The site on PatD poses a mixed chemical problem: its largely helical surface places nonpolar side chains among glutamates and arginines, so a binder must cover greasy patches without leaving buried charges unpaired. Replacements in a 116-residue nanobody were tried in steps, each on the best design so far, called the parent sequence. All structures and outcomes were computed, not measured in an assay.

Target: MENAQANQPLTPELIRHLLANAAHFTAFEAEPTPLMSTYRRLMEIYCVIKAGGIEAQREVAHRLEATERAALLAEIQTLAAQPSMESRVRALQQEIWELEQSVASRLNYLDTIDVQEAAIVQRCLPEIDAYFKALGPAR

Starting nanobody: EVQLQASGGGLVQAGGSLRLSCAASRSIFLVYSMGWYRQAPGKQRELVASIFFGGFTIYPDSVKGRFAISRDNAENTVYLQMNSLKPEDTAVYYCNTETFSGKDFWGQGTQVTVSS

Modelled complex:
Amino acid sequence: MENAQANQPLTPELIRHLLANAAHFTAFEAEPTPLMSTYRRLMEIYCVIKAGGIEAQREVAHRLEATERAALLAEIQTLAAQPSMESRVRALQQEIWELEQSVASRLNYLDTIDVQEAAIVQRCLPEIDAYFKALGPAR
Amino acid sequence: EVQLQASGGGLVQAGGSLRLSCAASRSIFLVYSMGWYRQAPGKQRELVASIFFGGFTIYPDSVKGRFAISRDNAENTVYLQMNSLKPEDTAVYYCNTETFSGKDFWGQGTQVTVSS
């Protein structure tokens, strides 16, 4: 377990502080402070919630894997009878492996989200939504 | 493997606008983030904008309010709208992706030159 003081638990009070001081936490740093890391965790959880929640994101990941895997396998099947295409078939097999690794990594990331923190972020949505509405990042 | 093609650079007068595009060879929906970086001669490469899988964006103070990153999942393309350009924005601009496993893929740079 990393330094516990570097990962402050999200509370409604901390969320308000992070939003009120967001200009100090949005810059890219090679060595982020604990509050910068906490701000990024808040924003990541917020994004998962706005995209429909943890389970919706698992379903999307599985659906995309199934869809893209099927397309790659169909292409492999089309080429498999042609000996001159062996290197392309191997490249497509590598793409399936990479797809599976990417999906597994995304699912693992979703497993790391603390459900109690997600519930707190859910309760704070009006404040977070108001912050992004006032900010206007997509001008 | 994700292949990236950046385009849209050029010469523009100060105060002008440019829109950079970065097309990906396959679905950007599965990547953790996509971003734009820039590097001026003799300087370190610096972040200009990032967009994460949930739509969350990051900008350094030097471009905040002037630049906007967006993505089009149907076109597998990320855009950087650059407004109110300054001579200090002159650089080679690179796009990149990061996977959930932390692997980076980089596009070739596109030159942006802002004259006074």
């Amino acid at each position: 377990m990393e330094n516990a003081q570097a990962n402050q638990p999200l509370t409604p009070e901390l969320i308000r502080h992070l939003l009120a001081n967001a200009a100090h936490f949005t810059a890219f740093e090679a060595e982020p402070t604990p509050l910068m890391s906490t701000y990024r965790r808040l924003m990541e959880i917020y994004c998962v919630i706005k995209a429909g929640g943890i389970e919706a994101q698992r379903e999307v990941a599985h659906r995309l894997e199934a869809t893209e895997r099927a397309a790659l396998l169909a292409e492999i099947q089309t080429l498999a009878a042609q000996p001159s295409m062996e290197s392309r078939v191997r490249a497509l097999q590598q793409e399936i492996w990479e797809l599976e690794q990417s999906v597994a990594s995304r699912l693992n990331y979703l497993d790391t989200i603390d459900v109690q923190e997600a519930a707190i972020v859910q309760r704070c949505l009006p404040e977070i939504d108001a912050y992004f509405k006032a900010l206007g990042p997509a001008r | 493997e994700v292949q990236l093609q950046a385009s849209g650079g050029g010469l523009v007068q100060a105060g002008g606008s440019l829109r950079l595009s970065c097309a990906a060879s396959r679905s950007i929906f599965l990547v953790y983030s996509m971003g734009w970086y820039r590097q001026a001669p003799g300087k370190q490469r610096e972040l200009v904008a990032s967009i994460f899988f949930g739509g969350f964006t990051i900008y350094p103070d030097s471009v905040k309010g002037r630049f906007a990153i967006s993505r089009d999942n149907a076109e597998n393309t990320v855009y950087l709208q650059m407004n109110s350009l300054k001579p200090e924005d002159t650089a080679v601009y690179y796009c990149n992706t990061e996977t959930f496993s932390g692997k980076d893929f980089w596009g070739q740079g596109t030159q942006v030159t802002v004259s006074s």

Numbering is sequential along each chain, not by an antibody scheme. Residues belong to the binder unless introduced as the target's.

## Step 1: F29L/Y32F/F53D/I58A

Judged against the starting sequence, F29L/Y32F/F53D/I58A conferred diminished predicted binding. The variant could not be placed reliably. Y32F removed the hydroxyl available to bond with target E44, and F53D put a charge where a ring had met target V48 and Y109; either may have hurt.

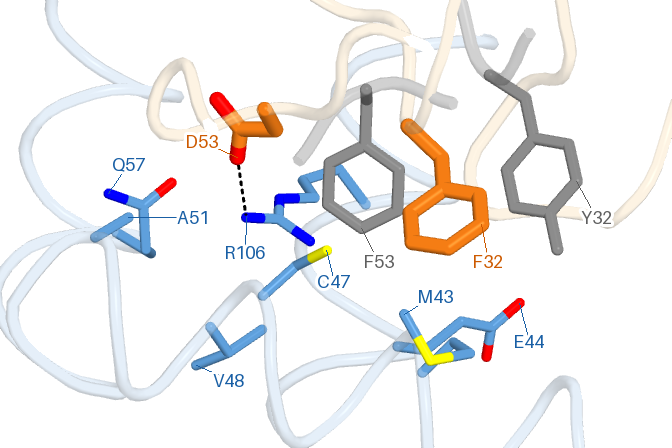
F53D and Y32F are shown near target E44, C47 and V48, with old side chains gray, new ones orange and target residues blue. Only one of the repeated predictions is pictured each time, with dashes for its possible hydrogen bonds; the description keeps to bonds found in a majority of the models.

## Step 2: F29L

By the model's reckoning, the F29L variant was a stronger binder than the parent sequence, and it was carried forward. In CDR1, leucine kept the contact with target L64 and the backbone hydrogen bond to target R106, while giving up target V60. These contacts did not explain the gain.

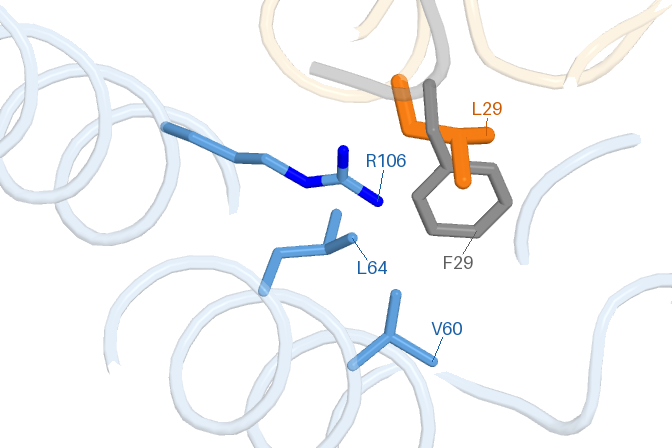
F29L is shown beside target V60, L64 and R106.

## Step 3: L29I/L30Y/Y32F/F56S

Here L29I/L30Y/Y32F/F56S was examined. Predicted binding was greatly diminished, and no dependable complex emerged. Serine probably could not replace the F56 ring against target M43 and C47, although the three CDR1 replacements could also have been responsible.

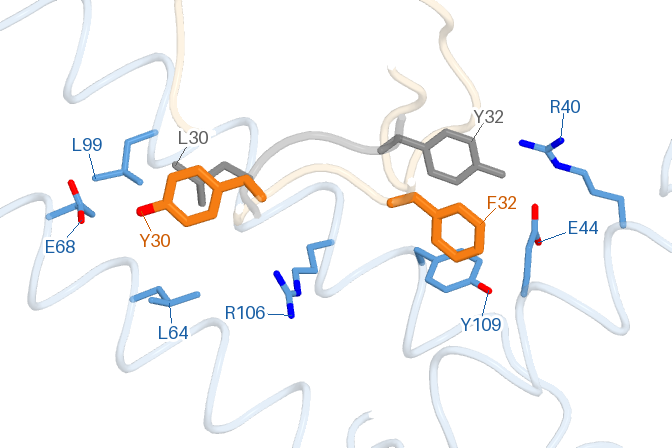
L30Y and Y32F are shown with target E44, L64, L99 and Y109.

## Step 4: F52W/F100W

Relative to the parent sequence, F52W/F100W conferred improved predicted binding and was kept. In CDR2, F52 had lacked a consistent partner, whereas W52 reached target R40, M43, E44 and C47. In CDR3, W100 lay against target S105, R106 and Y109, as phenylalanine had. The larger rings plausibly filled more space, but neither was tested alone.

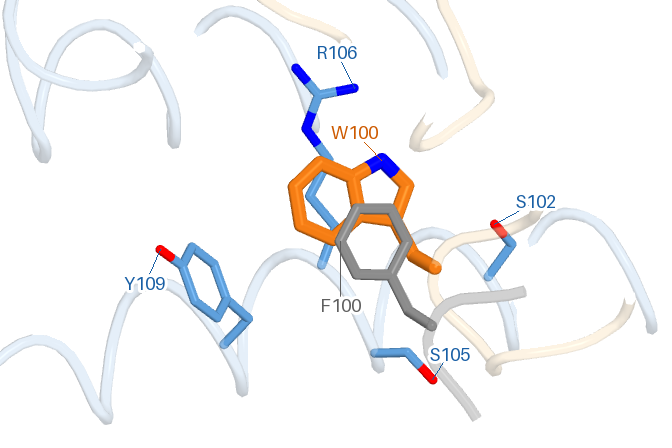
F100W is shown against target S105, R106 and Y109.

## Step 5: L30Q

The L30Q variant was computed to be a far weaker binder than the parent sequence. Leucine had touched target L64, E68 and L99; glutamine retained only target L99. In this pose, the amide apparently sacrificed nonpolar contact without finding hydrogen bonds in return.

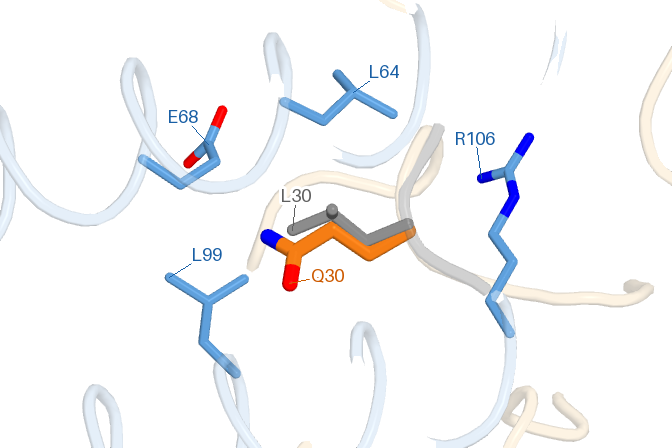
L30Q is shown among target L64, E68, L99 and R106.

## Step 6: L30P/Y32V

When L30P/Y32V was examined, modelled binding fell sharply and the binder's placement became uncertain. Proline may have distorted CDR1, and valine could not reproduce the hydrogen bonds from Y32 to target R40 and E44.

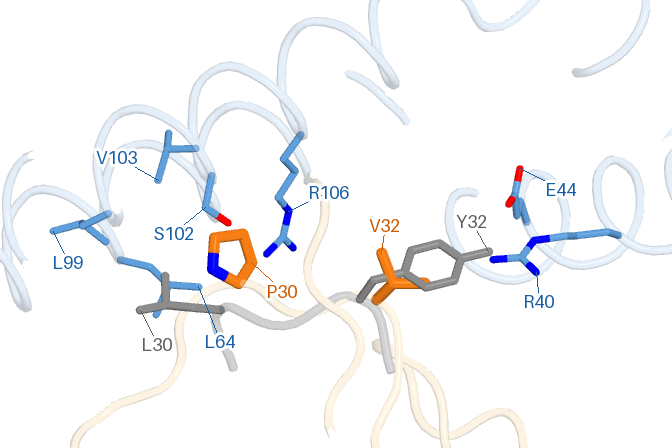
L30P/Y32V is overlaid on the earlier pose, near target R40, E44, L64 and L99.

## Step 7: R26K/Y32K

Judged against the parent sequence, R26K/Y32K conferred greatly improved predicted binding and was adopted. K32 formed a salt bridge with target E44 in place of tyrosine's hydrogen bonds, while the bridge from position 26 moved from target E95 to target E98. The pose shifted, and framework R45 and L47 gained backbone-to-backbone hydrogen bonds with target F28 and T26, respectively. Both the new charge pairing and the repositioning may have contributed.

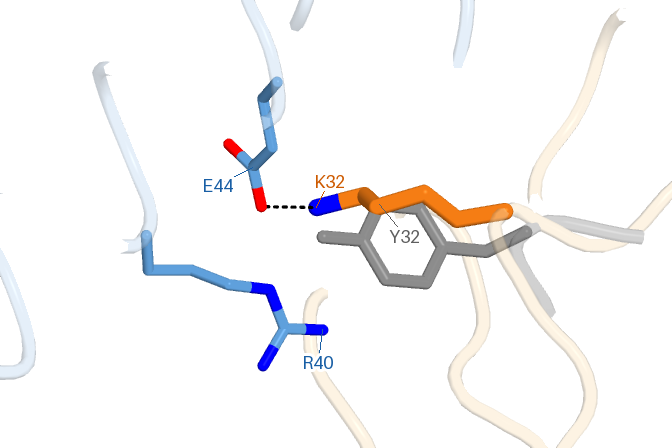
Y32K is shown beside target R40 and E44.

## Step 8: F53L/F56L

By the model's reckoning, the F53L/F56L variant was a weaker binder than the parent sequence. L53 traded target C47 for target A51, and L56 lost target M43 and F132. The salt bridge from binder E98 to target R40 also disappeared. Leucine seemed to cover this patch less fully than the CDR2 rings had.

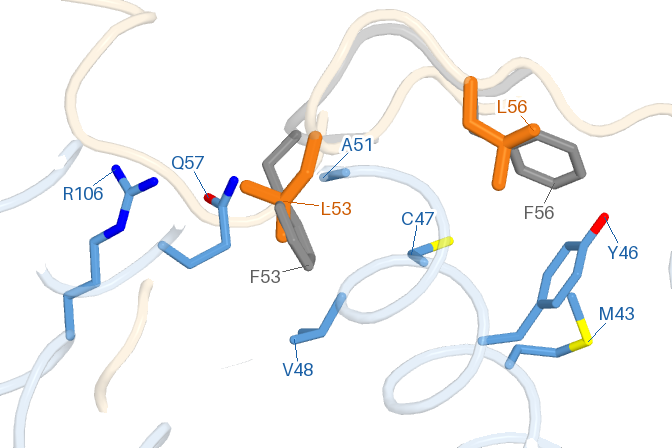
F53L/F56L is shown against target M43, Y46, C47, V48 and A51.

## Step 9: K32F/W52F/I58F/W100F

This step examined K32F/W52F/I58F/W100F, which diminished predicted binding. F32 could not pair with the charge of target E44, and F52 retained only target C47. The binder shifted and lost its framework hydrogen bonds to target T26 and F28. New contacts, including F58 with target F132, apparently did not compensate.

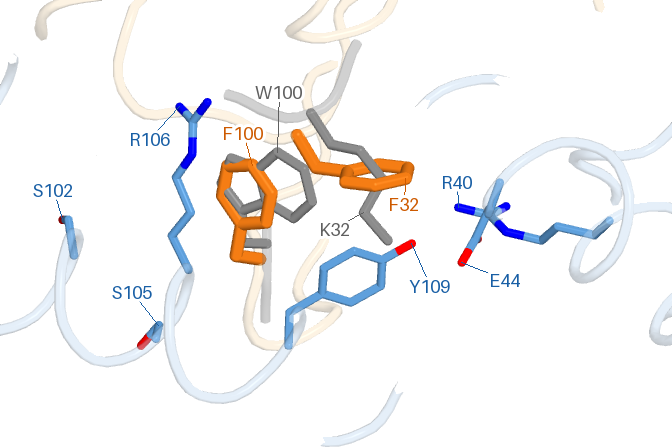
W100F and K32F are shown with target R40, E44, R106 and Y109.

## Step 10: K26R/S27M/L30Q/S33T

Compared with the parent sequence, K26R/S27M/L30Q/S33T conferred improved modelled binding and was carried forward. R26 left target E98 to bridge target E68 and E95, M27 met target A71, and T33 had no lasting contact. Q30 hydrogen-bonded to target R106 and the backbone of target A61.

L30Q alone had been strongly disfavored in step 5. The altered pose and neighbors may now have given its amide partners, or the other replacements may have outweighed its cost.

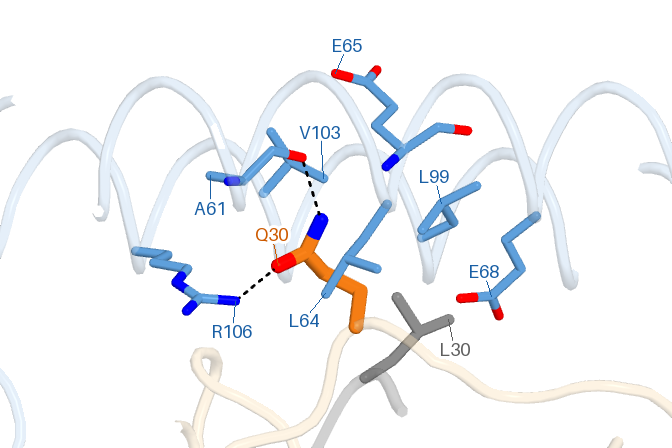
L30Q is shown among target A61, E68, L99, V103 and R106.

## Step 11: R26M

The R26M variant was predicted to be a far weaker binder than the parent sequence. Methionine lost the salt bridges to target E68 and E95, and nearby M27 and L29 came away from target A71 and T67. This single replacement suggested that the positive side chain anchored CDR1.

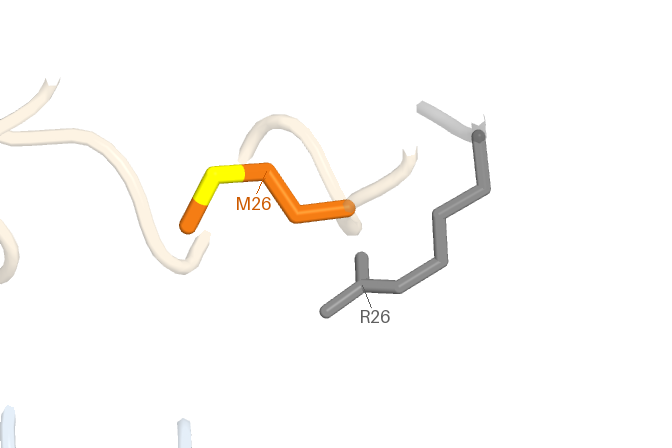
R26M is shown with the old binder overlaid on the new pose and no target residue close enough to draw.

## Step 12: R26Y/Y59I

Here R26Y/Y59I was examined, and computed binding was greatly diminished. Y26 only grazed target E98 and replaced neither salt bridge. In CDR2, I59 lost the contact that tyrosine had made with target loop residues G136 and P137, possibly adding to the cost.

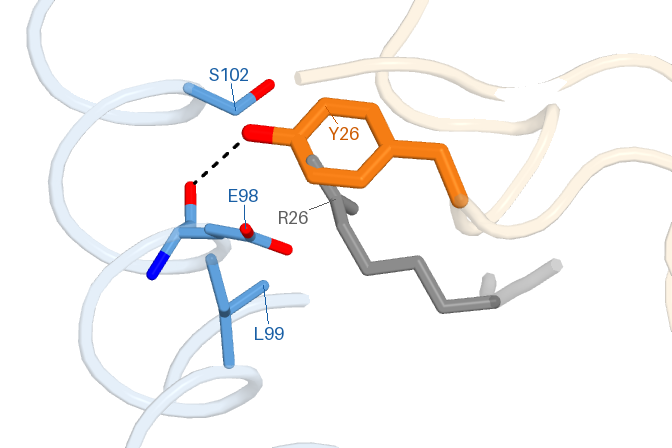
R26Y is shown near target E98, L99 and S102, with the old binder overlaid on the new pose.

## Step 13: M27L/F53N/G54E/E98M

Against the parent sequence, M27L/F53N/G54E/E98M conferred much weaker predicted binding, with no trustworthy arrangement of the complex. Possible causes included removing the F53 ring from target C47 and V48, crowding target A51 with E54, and breaking the salt bridge between binder E98 and target R40.

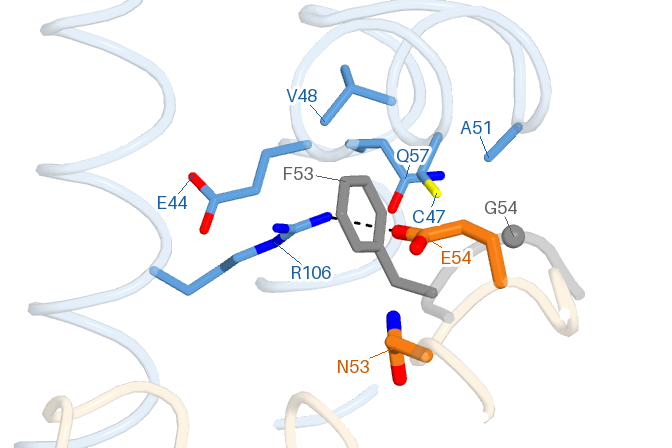
F53N and G54E are shown near target C47, V48, A51 and Q57.

## Step 14: L29I/K32Y

By the model's reckoning, the L29I/K32Y variant was a far weaker binder than the parent sequence. The pose moved, I29 lost target L64, T67 and E68, and Y32 merely brushed target L64. Losing lysine's salt bridge to target E44 and branching residue 29 nearer the backbone may both have unsettled CDR1.

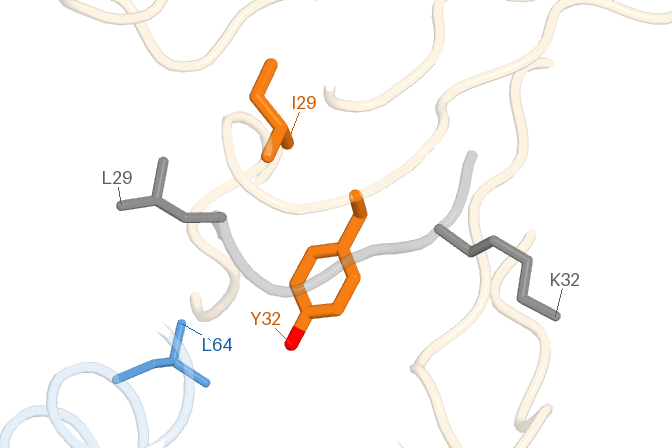
L29I/K32Y is shown near target L64, with the old binder overlaid on the new pose.

## Step 15: R26K/F56A

When R26K/F56A was examined, predicted binding was diminished. K26 kept the salt bridge to target E95 but not that to target E68. A56 lost target M43 and F132 and scarcely reached target Y46 and C47. Both side chains probably engaged too little of their patches.

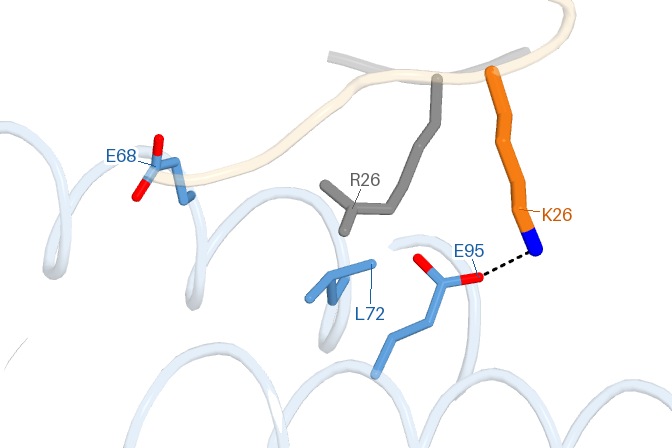
R26K is shown beside target E68, L72 and E95.

## What the predictions favor

The best design came from step 10. It carried S27M/F29L/L30Q/Y32K/S33T/F52W/F100W, had a confidently modelled interface, and was predicted to bind far better than the start.

Final nanobody: EVQLQASGGGLVQAGGSLRLSCAASRMILQVKTMGWYRQAPGKQRELVASIWFGGFTIYPDSVKGRFAISRDNAENTVYLQMNSLKPEDTAVYYCNTETWSGKDFWGQGTQVTVSS

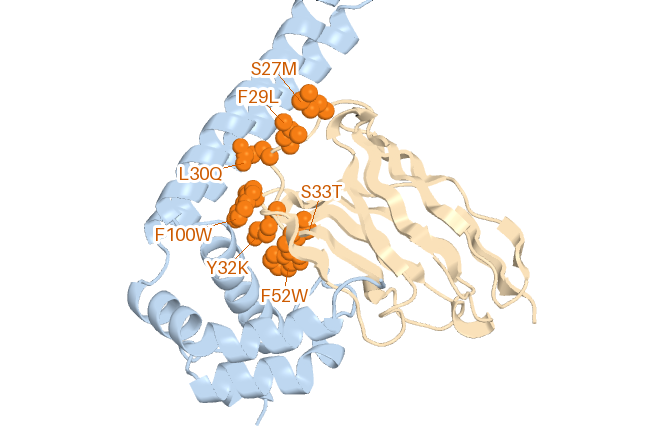
The final complex is shown with the target pale blue, the binder pale orange and side chains that differ from the start as orange spheres.

The predictions favor positive charges in CDR1: arginine at 26, between target E68 and E95, and lysine at 32, facing target E44. Leucine is preferred at 29, while glutamine at 30 appears acceptable only where it finds hydrogen-bond partners. They also favor broad aromatic side chains, with W52, F53 and F56 around target C47 and W100 against target R106 and Y109, in a pose that lets the framework backbone pair with target T26 and F28.

They disfavor neutral residues at 26 or 32, smaller or polar substitutes for the CDR2 rings, isoleucine at 29 and proline at 30. Only F29L, L30Q and R26M were tested singly, so the other preferences are inferences from combined replacements.